The target was an Xcc1710-like domain-containing protein from unclassified Gammaproteobacteria.

Target sequence: MKIDIDYNPKGYNKIQGYSAGKIIIAGRDYTSSLILMRSSLISDWPPERHTDMRSEHFSLFLELKPEVLLIGTGRKLEFLNQEITLPLQRASIGCEVMDTGAACRTYNYLVDEGRDVAAALLMIEPSVI

Starting antibody Fv, numbered sequentially along each chain: VH: EVQLVESGGGLVQPKGSLKLSCAASGFDFSLYIMNWVRQAPGKGLEWVARIGYDNNTPVTYYADSVKDRFTISRDDSQSMLYLQMNNLKTEDTAMYYCVRQRFKYWGQGTSVTVSS VL: DIQMTQSPASLSASVGETVTITCRASGNIDIYVAWFQQKQGKSPQLLVYNAGYLADGVPSRFSGSGSGTQYSLKINSLQPEDFGSYYCQHQYNDYLTFGGGTKLEIK

In silico complex, binder last:
């Protein structure tokens, strides 16, 4: 997979804030879907909606092998096809699907505990109602 | 470096057919939704077609102006995007651009002229 | 389909002036609007996405704003390299309609 990776070898990434359309990490605003790990970040991850997600979008985790992968589906928890999560579970990667806000908070909690956690995050879509 | 290179344009008569190609490199093509956009001489941009996925099922979308005449397709193993254009009309004369999802990356375009 | 009505169709301005281009959607598109610049003989380039976010490398004199059905692109302190054509596009759904364009000419 050819995706740009930002490396942070001296510290670990924490989410400083989030709101509709934005996640703040290390003082920088991210406005597209992203993958976050303790020491690296992949911006502009291709899925924009939960229905865009395919197992190929998660194949990098089969090589990186985090203990836990958090999948943030946007404003609300959305169902994902088992074809996405099953290969990861077979590789002993704990998968948890939740709304993006919950994923951000859970990521911070687990990274503070020293866990090997990754988060694949869709942006929280703006409210139209 | 992300690159998109269109080819297959040319001169064709009305009611004829033409197939455009776009060779993609510098990224994992299979992960991205792809588009065709066209621009008639001296005119504005017109979105033509889009191909992506709904979960693992390929899905396509077309502008009304080309629906039922044009077919967008892709070959992920070769990193190629295609546009099959049938029953061509003079109003299909345009520069055709291959465009990646989020519209940050555009090809240089291939020119199609439909004229008697 | 959602139609994008862009105005003005053409605009003349001097270097150093500030200009605003507007785009109206026929239905609510949230904030899912992009703006593009196209210089003569070149492919379009993304300037703004999601109504107000600048694409990488775009000078801060460009700004986008709007919500609902009304959107604007503002160019502060025009430079010689800013002349060309500008297009809005909605990205609200899978039918990504462009506005009619604005040709920006230097006086």
């Amino acid at each position: 997979m050819k995706i740009d990776i930002d490396y942070n070898p001296k510290g670990y990434n924490k989410i400083q804030g989030y709101s509709a359309g934005k996640i703040i990490i290390a003082g920088r605003d991210y406005t597209s879907s992203l993958i976050l790990m303790r020491s690296s970040l992949i911006s502009d991850w291709p899925p924009e909606r939960h229905t865009d997600m395919r197992s190929e979008h998660f194949s990098l985790f089969l090589e990186l092998k985090p203990e836990v992968l958090l999948i943030g589906t946007g404003r609300k928890l959305e169902f994902l096809n088992q074809e996405i999560t099953l290969p990861l579970q077979r590789a002993s990667i704990g998968c948890e699907v939740m709304d993006t806000g919950a994923a951000c908070r859970t990521y911070n909690y687990l990274v503070d505990e020293g866990r090997d956690v990754a988060a694949a995050l869709l942006m929280i879509e703006p409210s139209v109602i | 470096e992300v690159q998109l290179v269109e080819s297959g344009g040319g001169l064709v008569q009305p009611k004829g057919s033409l197939k455009l190609s776009c060779a993609a490199s510098g990224f994992d093509f299979s992960l991205y939704i792809m588009n065709w956009v066209r621009q008639a001489p001296g005119k504005g941009l017109e979105w033509v077609a889009r191909i992506g996925y709904d979960n693992n099922t390929p899905v396509t979308y077309y502008a009304d102006s080309v629906k039922d005449r044009f077919t967008i397709s892709r070959d992920d193993s070769q990193s190629m995007l295609y546009l099959q254009m049938n029953n061509l009309k003079t109003e299909d004369t345009a520069m055709y651009y291959c465009v990646r999802q989020r519209f940050k990356y555009w090809g240089q375009g291939t020119s199609v002229t439909v004229s008697s | 389909d959602i139609q994008m009505t862009q105005s003005p169709a053409s605009l003349s301005a001097s270097v150093g002036e500030t200009v605003t281009i507007t785009c109206r959607a026929s239905g609510n598109i949230d904030i899912y609007v992009a703006w593009f610049q196209q210089k003569q003989g070149k492919s379009p380039q993304l300037l703004v996405y999601n109504a107000g976010y600048l694409a990488d490398g775009v000078p801060s004199r460009f700004s986008g704003s709007g919500s609902g059905t009304q959107y604007s692109l503002k160019i502060n302190s025009l430079q010689p390299e800013d002349f060309g054509s500008y297009y809005c596009q909605h990205q609200y759904n899978d039918y990504l309609t462009f506005g009619g364009g604005t040709k920006l000419e230097i006086k």

All structures and binding changes described here were predicted by computation, and none was measured.

The first round made the heavy-chain edit R102E in CDR-H3, and predicted affinity decreased sharply. Arg102 had lain against target Glu48, forming a salt bridge with it and a hydrogen bond to the backbone of Trp45. The variant could not be placed reliably on the target, probably because glutamate brought a negative charge to an acidic loop and could not donate that hydrogen bond.

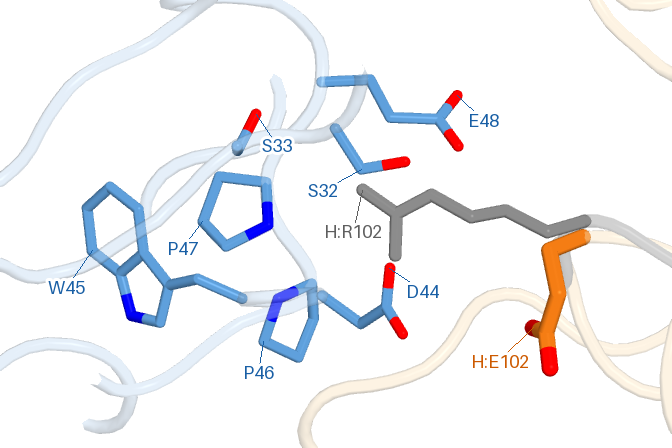
Heavy-chain R102E laid onto the earlier pose near target Asp44, Trp45 and Glu48, with the old side chain gray, the new one orange and target residues blue. Here and below, any dashes link polar atoms that lie close in one sampled model; some don't hold up in repeat predictions, and the text doesn't count them.

Heavy-chain L31H and N56F came next, with a large decrease in predicted affinity. Leu31 in CDR-H1 had nestled among target Met1, Pro46, Glu56 and His57, its backbone hydrogen-bonded to His57, whereas Asn56 in CDR-H2 only skirted the surface. No dependable binding mode remained. Polar histidine may have suited the leucine site poorly, but the bulky phenylalanine could also have been responsible.

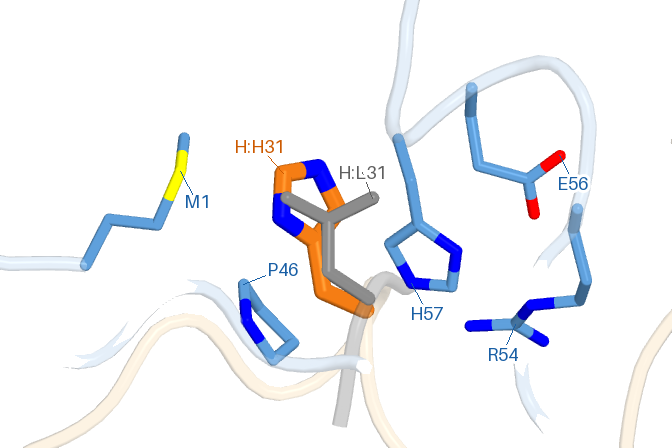
Heavy-chain L31H with target Met1, Pro46, Glu56 and His57.

With light-chain D30S in CDR-L1, predicted affinity increased. Both aspartate and serine merely grazed the target around Pro126 and Ser127. Elsewhere, light-chain Tyr92 settled against target Val128, while heavy-chain Asn55 lost its backbone hydrogen bond to Thr51. A small, neutral residue may have let the target's C-terminal tail sit more comfortably. This variant became the current lead.

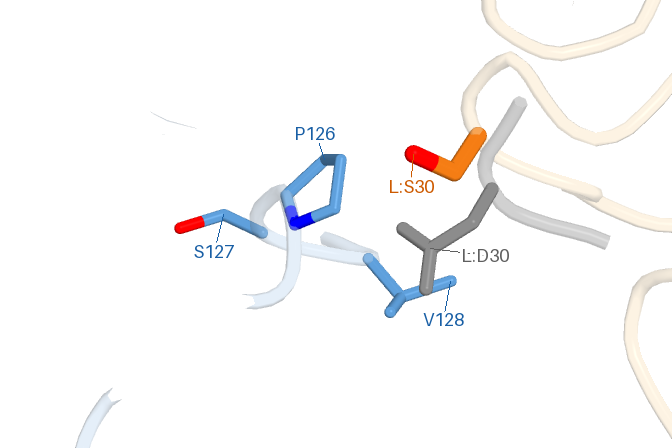
Light-chain D30S beside target Pro126, Ser127 and Val128.

Pairing heavy-chain L31Y with light-chain Y92K decreased predicted affinity greatly. In the current lead, Leu31 rested on target Glu56 and His57, and Tyr92 in CDR-L3 covered Val128. The variant's position on the target was uncertain. Tyrosine may have been too large for the leucine site, and lysine is a poor substitute for an aromatic ring beside valine, but the effects were not separated.

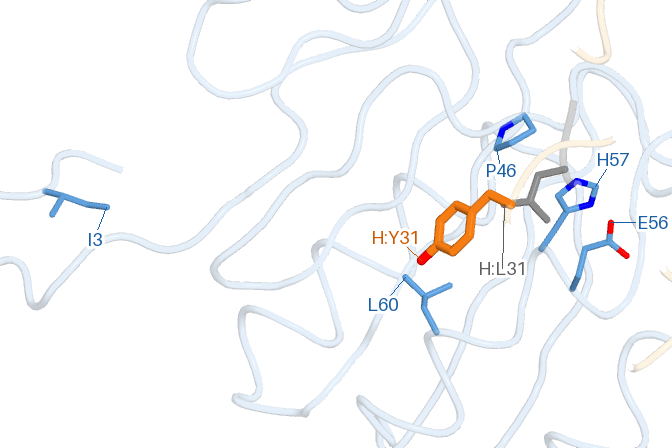
Heavy-chain L31Y among target Pro46, Glu56, His57 and Leu60.

Predicted affinity decreased after heavy-chain D28S in CDR-H1. Aspartate had only brushed target Lys2, and serine made a hydrogen bond to that residue's backbone. Light-chain Tyr49 also gained packing against Thr31. However, heavy-chain Gln101 lost its hydrogen bond to Glu48, and light-chain Tyr32 and Tyr92 came away from Pro126 and Val128. These distant losses apparently outweighed the gains.

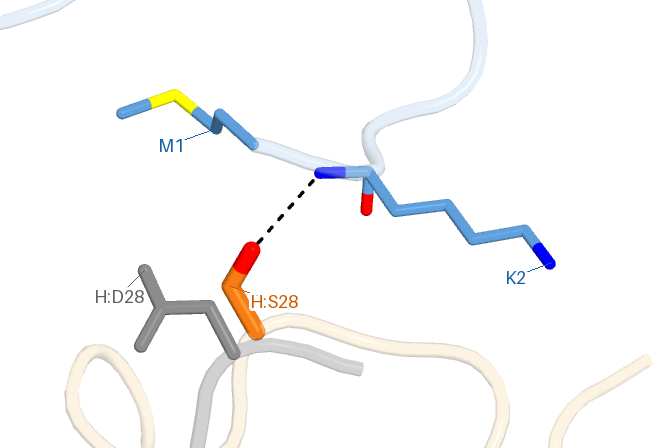
Heavy-chain D28S next to target Met1 and Lys2.

The following round combined heavy-chain N55I with light-chain Y49F, and a steep decrease in predicted affinity resulted. Asn55 in CDR-H2 had made light contact around target Thr51 and Arg54, and framework Tyr49 had hydrogen-bonded to Thr31. The model found no convincing arrangement for the new complex. Phenylalanine lacks tyrosine's hydroxyl, and branched isoleucine may have strained the loop, so either edit could have contributed.

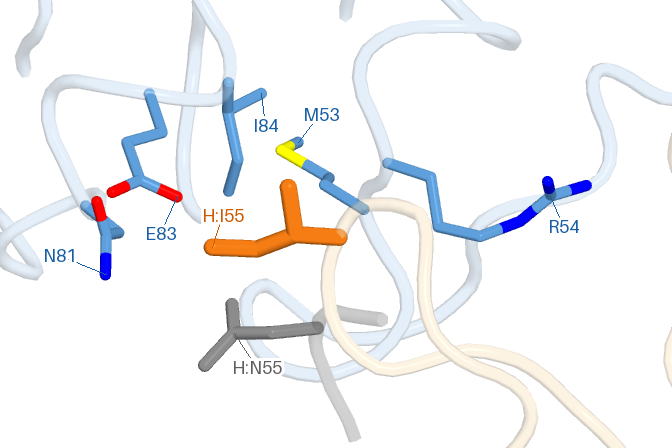
Heavy-chain N55I near target Met53, Arg54, Asn81 and Ile84.

Heavy-chain N56G together with light-chain G52E increased predicted affinity. Asn56 had been in slight contact with target Arg54 and Glu56, and glycine stayed near Arg54 alone. Light-chain position 52 in CDR-L2 had no lasting contact before or after. Heavy-chain Asn55, however, regained its backbone hydrogen bond to Thr51 and now lay closely against that residue. Glycine's flexibility may have helped CDR-H2 settle, although neither edit was tested alone. Both entered the current lead.

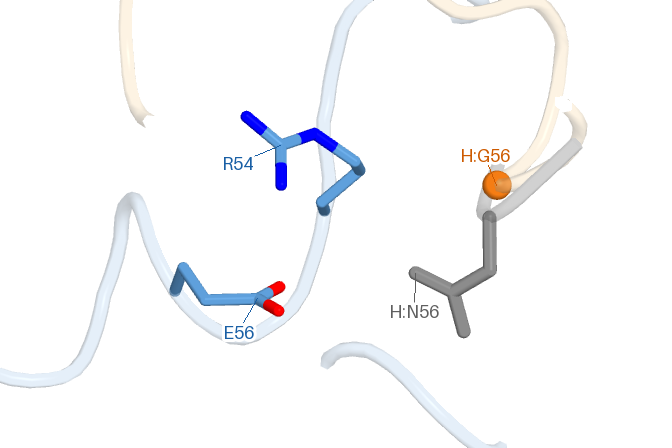
Heavy-chain N56G with target Arg54 and Glu56.

For heavy-chain R50W in CDR-H2, predicted affinity decreased. Arg50 had stood close to target Arg49, an apparently unfavorable pairing of positive charges. Tryptophan removed that pairing but found no persistent contact of its own. The contacts did not explain the loss, though arginine may have supported the neighboring antibody loops.

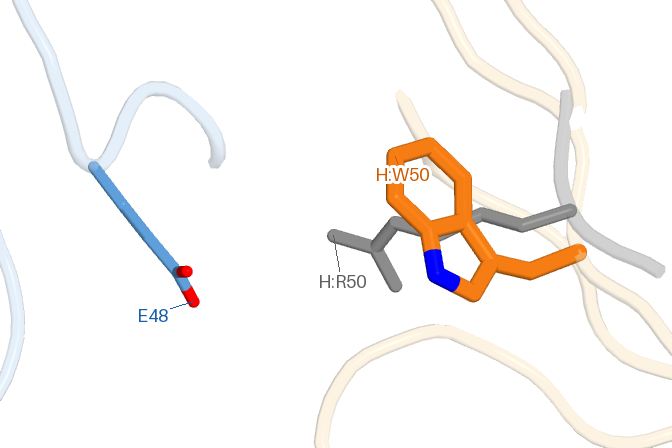
Heavy-chain R50W and target Glu48.

A large decrease in predicted affinity followed heavy-chain I33A and G56N. Ile33 in CDR-H1 had just reached target Asp52, and alanine no longer did. The restored Asn56 hydrogen-bonded to Arg54, but heavy-chain Asn55 lost its packing against Thr51. This was consistent with glycine helping its neighbor fit, although shortening Ile33 might also have removed support beneath the loops.

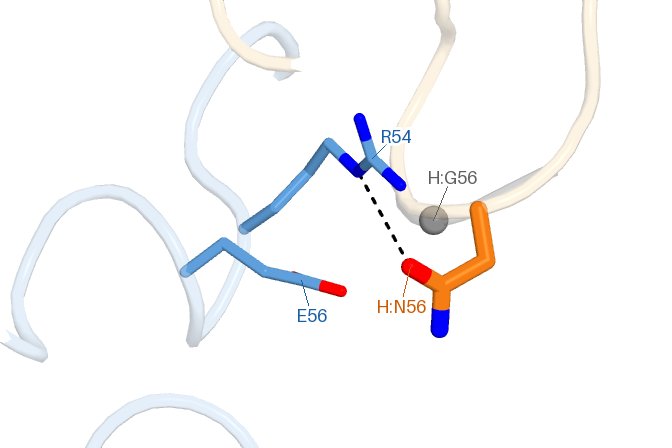
Heavy-chain G56N beside target Arg54 and Glu56.

Heavy-chain D54S in CDR-H2 left predicted affinity essentially unchanged. Serine, like aspartate, made only glancing contact with target Thr51, suggesting that the charge mattered little here. The current lead was retained.

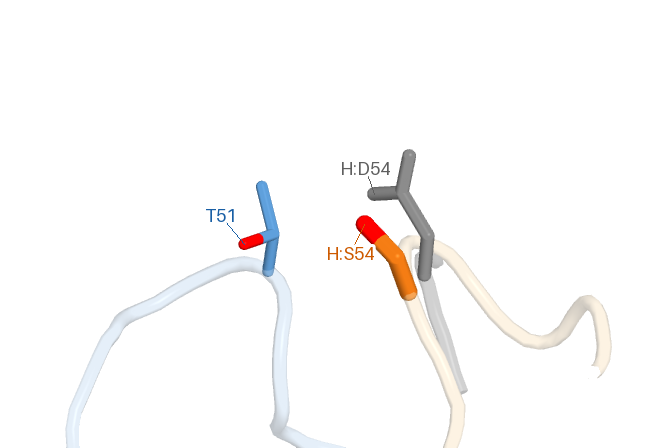
Heavy-chain D54S near target Thr51.

When heavy-chain D28S and D54S were made together, predicted affinity increased. Asp28 had no consistent contact in the current lead, Ser28 lightly touched target Met1, and position 54 remained at the edge of Thr51. These small changes did not explain the gain. D28S had been unfavorable in an earlier lead and D54S neutral alone, so the benefit seemed to depend on the combination or the surrounding sequence. Both edits were carried forward.

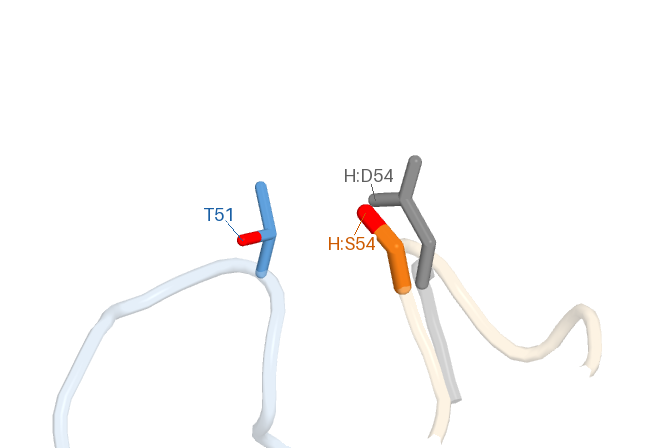
Heavy-chain D54S, from the paired edit, with target Thr51.

Heavy-chain R102I with light-chain Y53M decreased predicted affinity markedly. Arg102 had been hydrogen-bonding to the backbones of target Asp44 and Trp45 while keeping its salt bridge to Glu48. Tyr53 in CDR-L2 had lain across Asp29 and Thr31 and hydrogen-bonded to Asp29. Neither nonpolar replacement could supply those polar interactions, which plausibly explained why no well-defined complex emerged, though their shares were unknown.

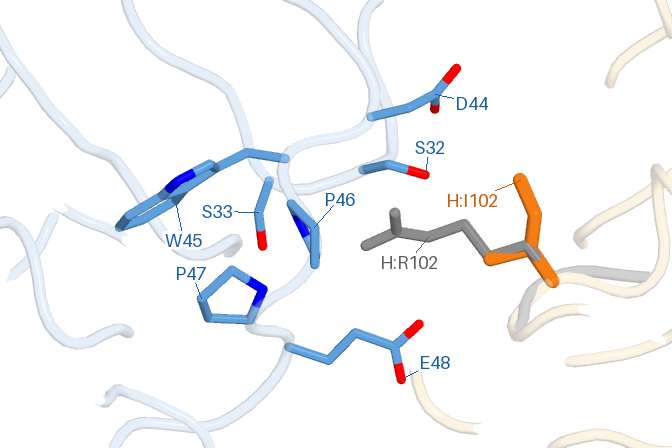
Heavy-chain R102I laid onto the earlier pose near target Asp44, Trp45 and Glu48.

The light-chain pair Y53E and D94H decreased predicted affinity. Glu53 kept contact with target Thr31 but put a negative charge beside Asp29, where tyrosine had made a hydrogen bond. In CDR-L3, His94 only grazed target Arg49, with which Asp94 had formed a salt bridge. Both edits appeared to worsen the electrostatic match.

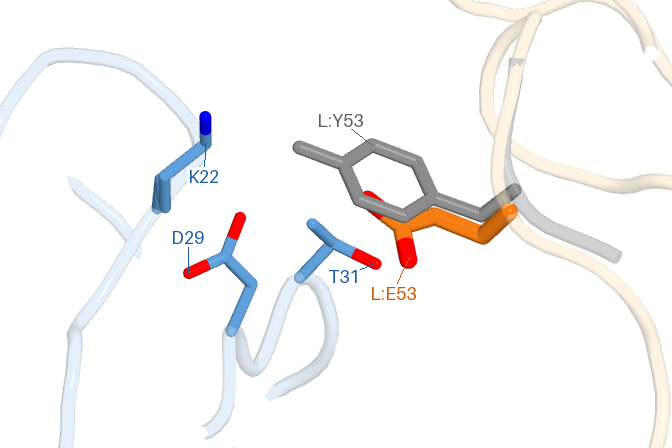
Light-chain Y53E with target Lys22, Asp29 and Thr31.

Predicted affinity decreased steeply with heavy-chain Q101K in CDR-H3. Gln101 had hydrogen-bonded to target Glu48 and the backbone of Pro46, and the lysine variant had no trustworthy placement. A positive charge might seem suited to Glu48, but the site probably needed the length and bonding geometry of glutamine's amide, especially with Arg102 already serving that charge.

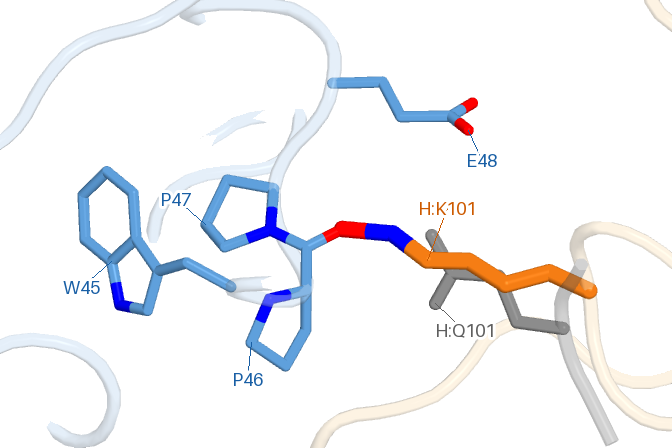
Heavy-chain Q101K beside target Pro46, Pro47 and Glu48.

Heavy-chain L31Y was then combined with light-chain S30N, and predicted affinity showed a large decrease. Tyr31 preserved contact with target Pro46 and His57, including the backbone hydrogen bond, but lost leucine's packing with Met1 and Glu56. Asn30 no longer reached the target's tail, and light-chain Tyr92 lost Val128. Both sites seemed to prefer their smaller residues, although neither edit was isolated.

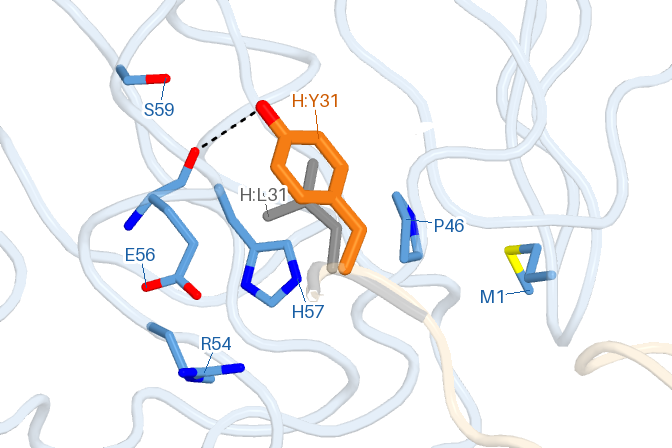
Heavy-chain L31Y among target Met1, Pro46, Glu56 and His57.

The best design overall carried heavy-chain D28S, D54S and N56G with light-chain D30S and G52E. Its predicted affinity was greatly increased over the start, and its interface was modelled with confidence.

Final sequence: VH: EVQLVESGGGLVQPKGSLKLSCAASGFSFSLYIMNWVRQAPGKGLEWVARIGYSNGTPVTYYADSVKDRFTISRDDSQSMLYLQMNNLKTEDTAMYYCVRQRFKYWGQGTSVTVSS VL: DIQMTQSPASLSASVGETVTITCRASGNISIYVAWFQQKQGKSPQLLVYNAEYLADGVPSRFSGSGSGTQYSLKINSLQPEDFGSYYCQHQYNDYLTFGGGTKLEIK

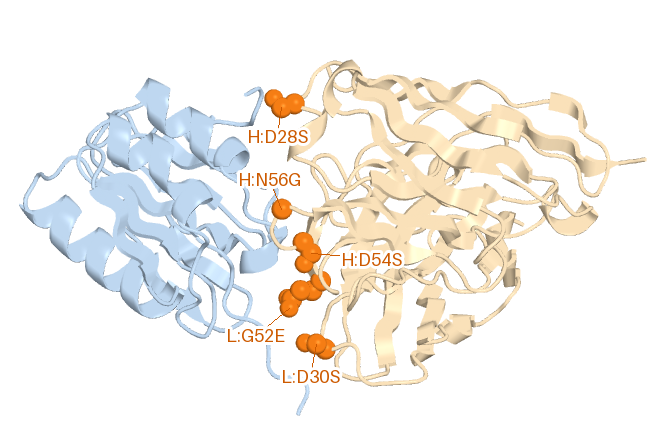
The final complex, with the target pale blue, the binder pale orange and side chains that differ from the start as orange spheres.

Against this target, the predictions favored keeping the central contacts and adjusting their margins. The target loop from Asp44 to Glu48 called for arginine at heavy-chain 102 and glutamine at 101, combining a salt bridge with hydrogen bonds to exposed backbone. Evidence from paired edits favored leucine at heavy-chain 31 against Pro46 and His57, tyrosine at light-chain 53 over Asp29 and Thr31, and aspartate at light-chain 94 opposite Arg49. Heavy-chain Asn55 met Thr51 and Tyr53 met Arg54, while light-chain Ile31, Tyr32 and Tyr92 provided nonpolar surface for Pro126 and Val128.

At the margins, the predictions favored small, neutral residues: serine at light-chain 30, serines at heavy-chain 28 and 54 together, and glycine at heavy-chain 56, which arrived with light-chain Glu52. They argued against acidic side chains facing Glu48 or Asp29, lysine at heavy-chain 101, aromatic rings at heavy-chain 31 or 50, and gaining a peripheral hydrogen bond at the expense of established packing.